Changes to a minibinder against Terriglobus CcmA

The target was CcmA, a Terriglobus protein involved in cell shape determination: MAGEVTTMLGRSITVRGEIIGSEDLTIDGTVEGTIKLTESRLTVGPNAQMKADLQVHDAIVLGNAQGNIIATGRVEVRKGGSLIGNITAARLSVEDTAYLKGKVELTGTKEA

The starting design was an 86-residue minibinder: SARFRVRLRATRRARRDYRRLLDELFELAEENPGAARLDLELPRGDDEDEPPVVELEVSSGASRRLRRRFRRLFRRLRRRAVEEED

Here is the predicted structure of the unmutated complex.
């Protein structure tokens, strides 16, 4: 048990403001504002209601997210997820039962 | 830059092919950073009444060969839209 930190904000939590960190984070509650996890993964849980700008390495969207996303890695909108906003990411995948609306720029890895 | 816009309406049977073409478009764009911008509305796959909307802008700085690859993929997407004619 010792030595591993799993961080989750549950369904009853509301955050208005800025979340900054360097660990993977799962949010199943409500967030309004900004999230900065530039070296880690954000999971938007299936019950989440998020109106926030995201700066992350990776994002997994299972719930509702509205805002601009800048990811240096992968953004996935999985079954049941809804993502509305402008997205810059290295890679993007959208599952069949997911919703996506917005402008997308894929930055990938350029090879010489 | 060249801009392509299409409003697509896919049958349930055609959705897998349409989805595969979208994945190919995403892959081409990620392999060539800065070459393309996308404006998308991708409804849930089980919502047959909501048409997907795909708009593609290809940079004038992209090579002629690359622009042709994007154009070919987009024409394949357009062909799927025509399959739902009135």

The structures and binding effects described here, however plausible, were all predicted rather than measured.

In the starting model, binder strand 2 paired with a target strand, the backbones of Leu38, Leu40 and Leu42 hydrogen-bonding to target Val104, Gly102 and Leu100. Binder helix 1 lay across target Arg91, Leu92, Val94 and Leu106, while the binder loop carrying Arg44 and Gly45 met the target loops around Gly80 and Asp96. Each design was made from the running best, initially the starting sequence.

1. Leu38→Met/Arg44→Gln left the binder's predicted stickiness about the same, and was not kept. Met38 retained the backbone bond and added packing against target Val104 and Leu106. Gln44 gave up arginine's hydrogen bonds to the backbone of target Gly80, Gly81 and Thr97, and binder Gly45 lost its bond to target Asp96. Gains and losses may have cancelled, or neither mattered much.

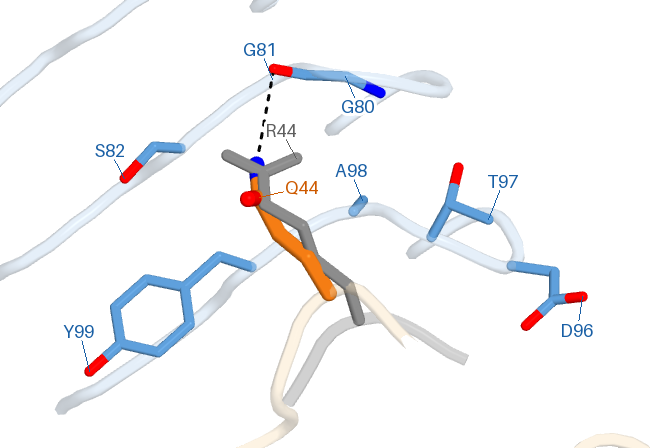
Arg44→Gln, with the old side chain gray, the new one orange, and target residues including Gly80, Gly81 and Thr97 blue. Each close-up shows one of several predicted models, with close polar atoms joined by dashes; the description keeps to bonds found in a majority of the models.

2. With Leu28→Ala/Glu41→Ile, the modelled grip was hardly tighter or looser, so the running best stood. Position 28 in helix 1 made no stable target contact either way. Ile41 still lay against target Lys101 but let go of Tyr99. Binder Glu50 took over hydrogen bonding to that tyrosine, perhaps compensating.

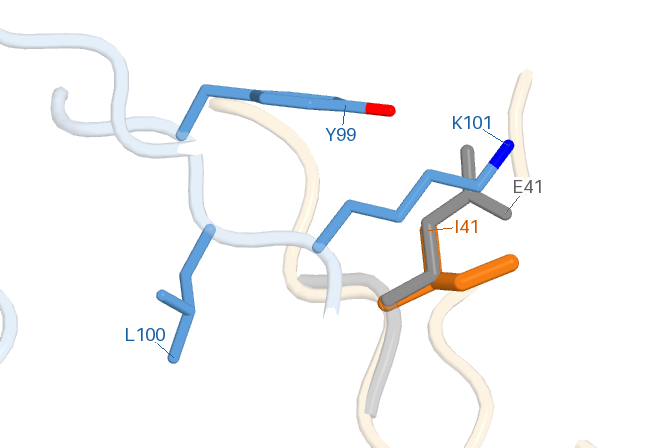
Glu41→Ile beside target Tyr99, Leu100 and Lys101.

3. The Arg44→Phe design was predicted to bind worse. The ring spread across both target loops but could not donate arginine's hydrogen bonds, and binder Gly45 again lost its bond. Design 1 had tolerated those same losses, so either its Met38 compensated or a bulky ring suited this polar backbone less well than glutamine.

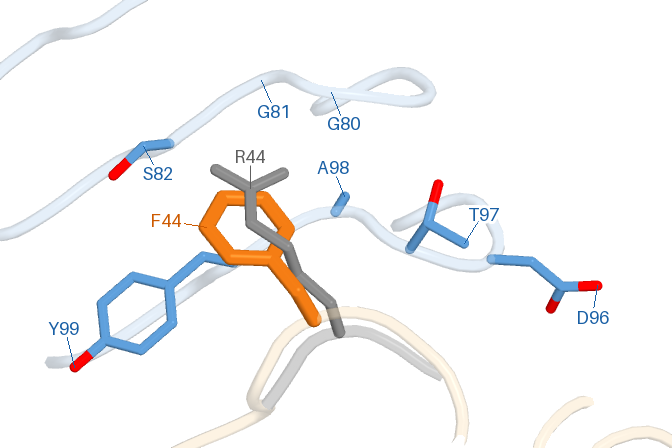
Arg44→Phe among target Gly80 to Ser82 and Asp96 to Tyr99.

4. Arg37→Lys/Leu38→Val, both in strand 2, made the binder far less sticky in the prediction. Lys37 only grazed target Glu105, where arginine had formed a salt bridge, while Val38 kept its backbone bond. Further away, binder Glu30, Arg44 and Gly45 lost interactions with target Leu106, Thr97 and Asp96, respectively. This design alone could not apportion the damage between the changes.

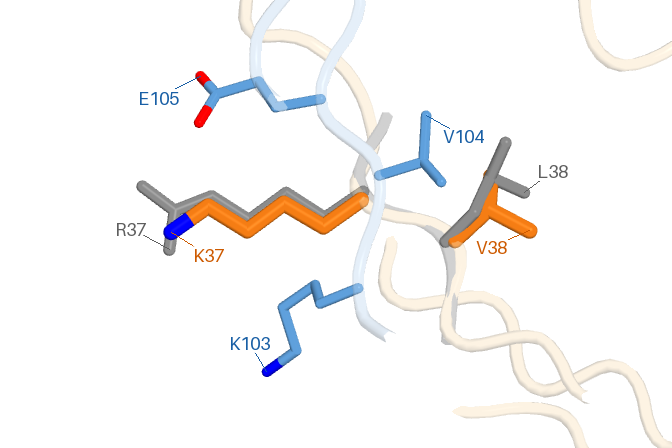
Arg37→Lys/Leu38→Val opposite target Lys103, Val104 and Glu105.

5. Leu40→Ala loosened the computed grip greatly. The backbone bond to target Gly102 survived, but the packing on target Val104 disappeared, and a new salt bridge from binder Asp39 to target Lys103 did not rescue it. The middle of the paired strand apparently needed hydrophobic bulk as well as hydrogen bonds.

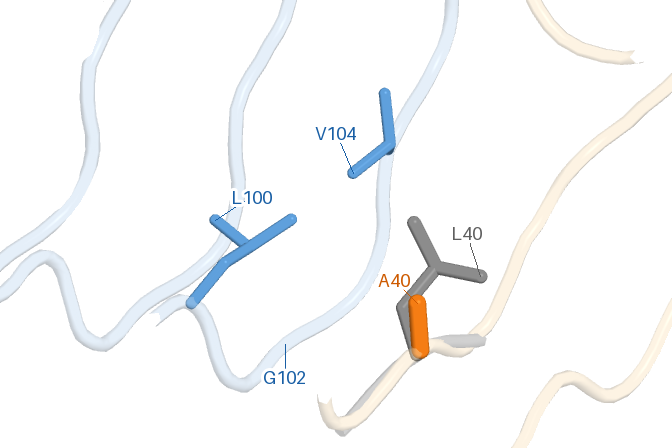
Leu40→Ala facing target Leu100, Gly102 and Val104.

6. For Glu30→Tyr, in helix 1, the prediction was weaker binding. Glutamate had rested on target Leu106 and paired its charge with Arg91. Tyrosine instead lay against target Ala90, Arg91, Gly108 and Thr109. Although binder Glu27 picked up the salt bridge, the original arrangement seemed to suit this edge better.

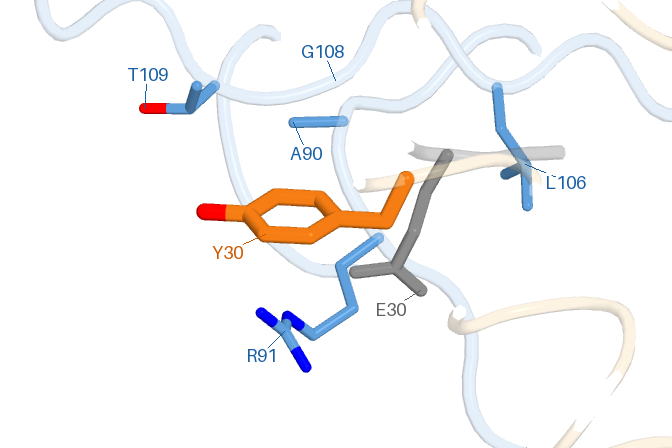
Glu30→Tyr near target Ala90, Arg91, Leu106, Gly108 and Thr109.

7. Ala29→Trp/Glu30→Trp sharply reduced predicted stickiness. Both original helix residues had touched target Leu106. The new complex could not be modelled reliably, so its contacts were unknown, though two adjacent indoles may simply have been too large to fit.

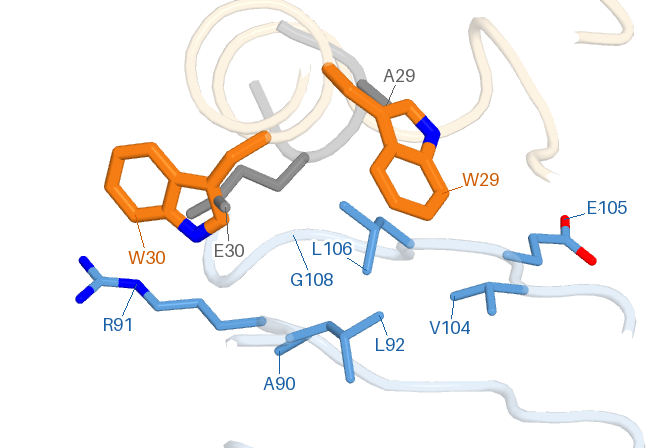
Ala29→Trp/Glu30→Trp with target residues including Arg91, Leu92 and Leu106.

8. Leu25→Ile/Arg37→Lys tightened the modelled grip and became the running best. Position 25 in helix 1 had no lasting target contact before or after, and Lys37 traded the salt bridge with target Glu105 for a glancing touch there and at Val104. The contacts did not explain the gain, and neither change could be credited alone.

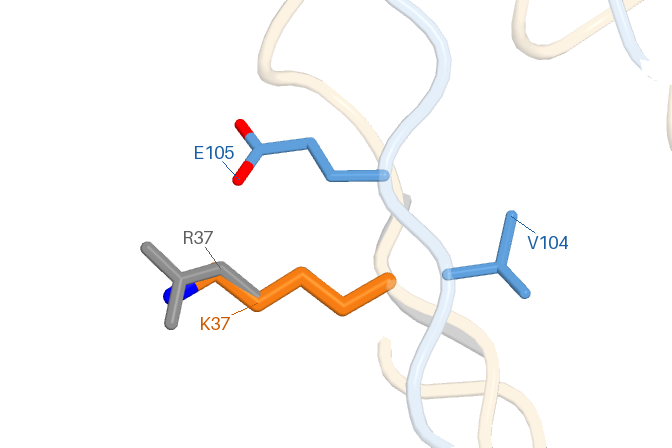
Arg37→Lys next to target Val104 and Glu105.

9. The Arg80→Leu design was predicted to bind better, and Leu80 was carried forward with Ile25 and Lys37. Neither side chain at this helix 2 position held on to the target. Relative to design 8, however, salt bridges appeared from binder Arg15 to target Asp96 and from binder Glu30 to target Arg91. The effect was presumably indirect, perhaps through the packing of the binder's helices.

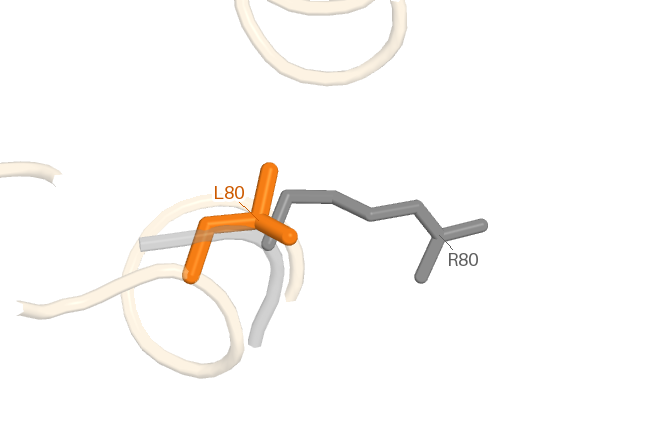
Arg80→Leu, with no target residue near enough to be drawn.

10. Leu38→Val on its own rendered the binder less sticky in the model. The backbone bond to target Val104 persisted, but binder Leu40 came off target Leu100 and binder Gly45 lost its bond to target Asp96. The shorter, β-branched side chain may have shifted the strand's seating, which could also have contributed in design 4.

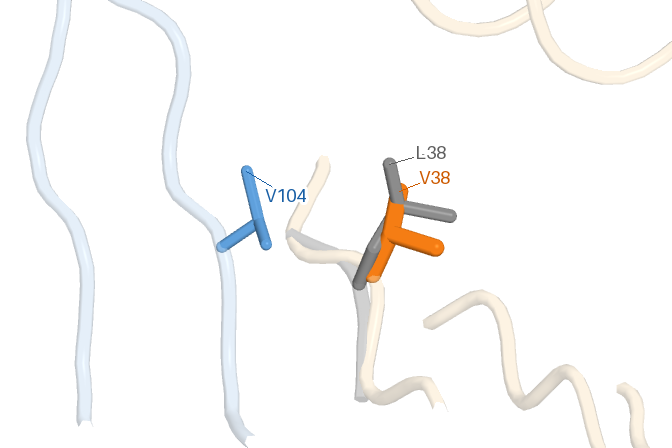
Leu38→Val beside target Val104.

11. With Asp46→Glu/Leu56→Val, the predicted grip was looser. Glu46 brushed target Thr97 from a previously uninvolved loop position, and position 56 in strand 3 stayed out of the interface. Binder Leu38 gained packing on target Val104, but binder Arg15 lost its salt bridge, a possible cost that could have come from either change.

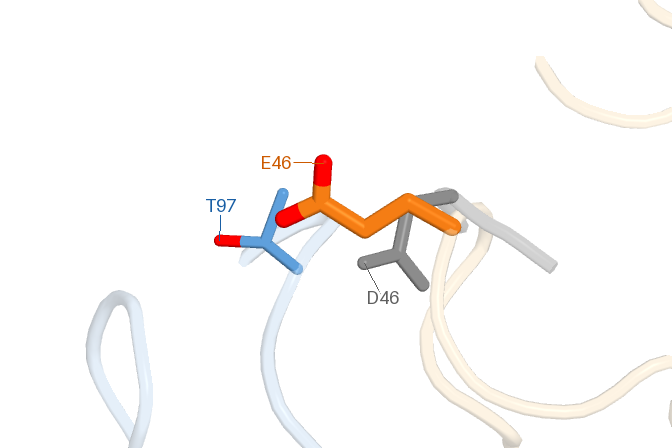
Asp46→Glu near target Thr97.

12. Phe26→Ala was computed to bind far worse. The ring had reached from helix 1 to both target Leu92 and Leu106, whereas alanine scarcely met the latter. The binder's Glu30 salt bridge and Gly45 backbone bond went too, suggesting that this hydrophobic contact helped seat the wider interface.

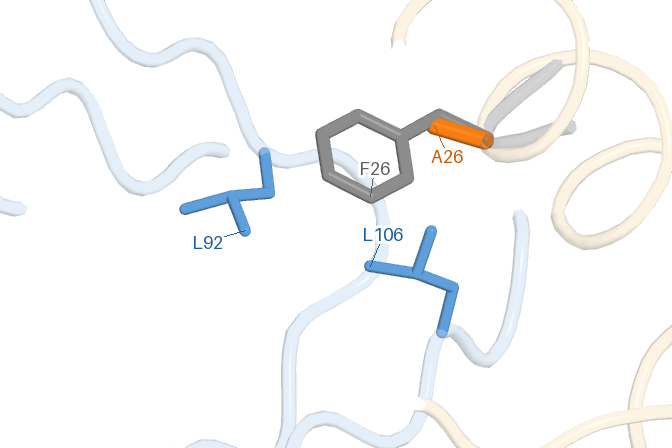
Phe26→Ala facing target Leu92 and Leu106.

13. Leu42→Val left the modelled binder much less sticky. Valine retained the backbone bond and packing with target Leu100 but no longer reached Val94. Binder Leu40 also lost its packing on target Leu100, and binder Arg15 its salt bridge. Leucine's extra reach apparently mattered at this end of the strand.

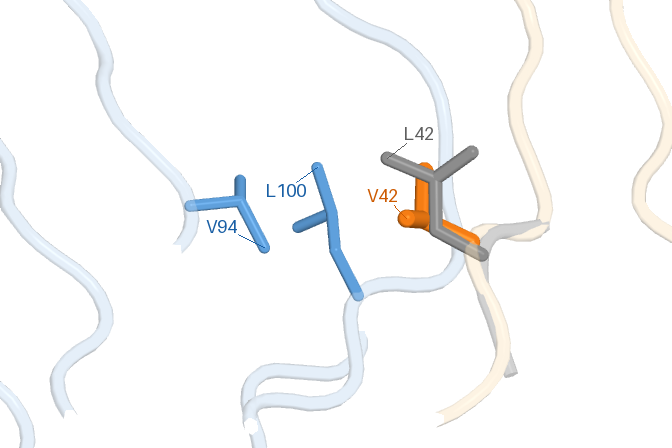
Leu42→Val with target Val94 and Leu100.

14. Glu27→Arg/Phe74→Met weakened the expected grip. Arg27 in helix 1 made a hydrogen bond to the backbone of target Leu92, where glutamate had made no stable contact, while position 74 in helix 2 remained outside the interface. Binder Arg15 lost its salt bridge. Added positive charge near target Arg91 or altered packing within the binder might have been responsible.

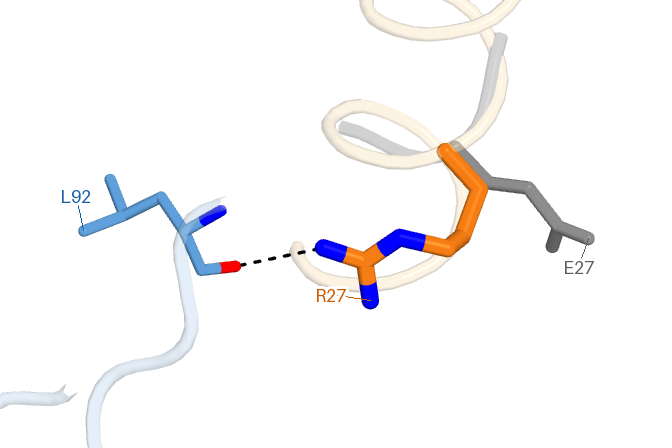
Glu27→Arg beside target Leu92.

15. The Asp47→Glu/Val82→Ile design was predicted to bind about as well as the running best, and was not kept. Both were conservative loop changes with no persistent target contact before or after. The salt bridge from binder Glu30 to target Arg91 vanished at no evident cost, suggesting that it was not essential.

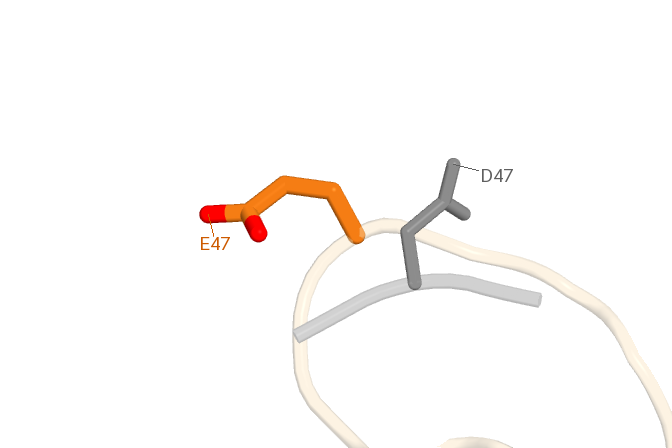
Asp47→Glu, with no target residue close enough to show.

16. Leu38→Met alone lowered predicted stickiness. As in design 1, methionine kept the backbone bond and added packing on target Val104 and Leu106, and here binder Leu40 also gained contact with that valine. These additions did not explain the decline. Design 1 had differed in both background and accompanying change, so its neutral result was not directly comparable.

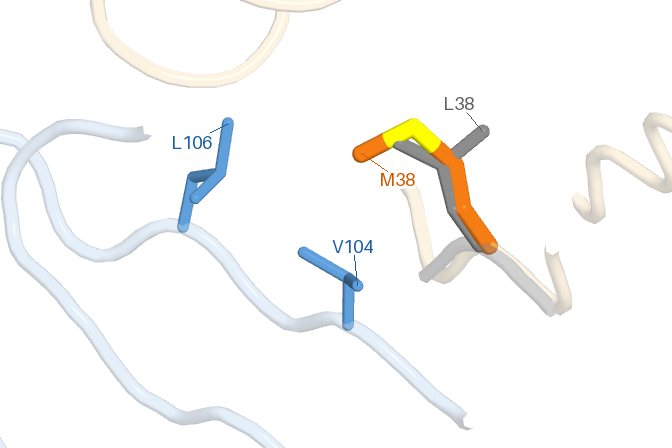
Leu38→Met against target Val104 and Leu106.

The overall best was design 9, carrying Leu25→Ile/Arg37→Lys/Arg80→Leu, with a confidently modelled interface and far better predicted binding than the start: SARFRVRLRATRRARRDYRRLLDEIFELAEENPGAAKLDLELPRGDDEDEPPVVELEVSSGASRRLRRRFRRLFRRLRRLAVEEED

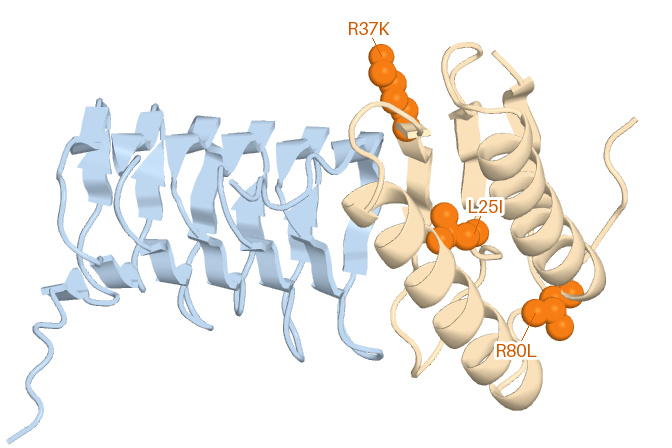
The whole final complex, with the target pale blue, the binder pale orange, and binder Ile25, Lys37 and Leu80 as orange spheres.

The predictions favored a binder that paired a strand with target Leu100 to Val104 and covered the neighboring hydrophobic side chains. Binder Phe26, Leu40 and Leu42 mattered most clearly, each apparently needing enough nonpolar bulk to reach its part of the patch formed by target Leu92, Val94, Leu100, Val104 and Leu106. At binder position 38, leucine was preferred to valine or methionine introduced alone. Around this patch, the models favored binder Glu30 by target Arg91, Arg44 against the target's loop backbone, and possibly Arg15 paired with target Asp96. They also favored binder Leu80 and the Ile25/Lys37 pair, despite little or no direct contact. The things to avoid were shrinking the hydrophobic anchors, putting aromatic rings at binder positions 30 or 44, and assuming that added contacts meant tighter predicted binding.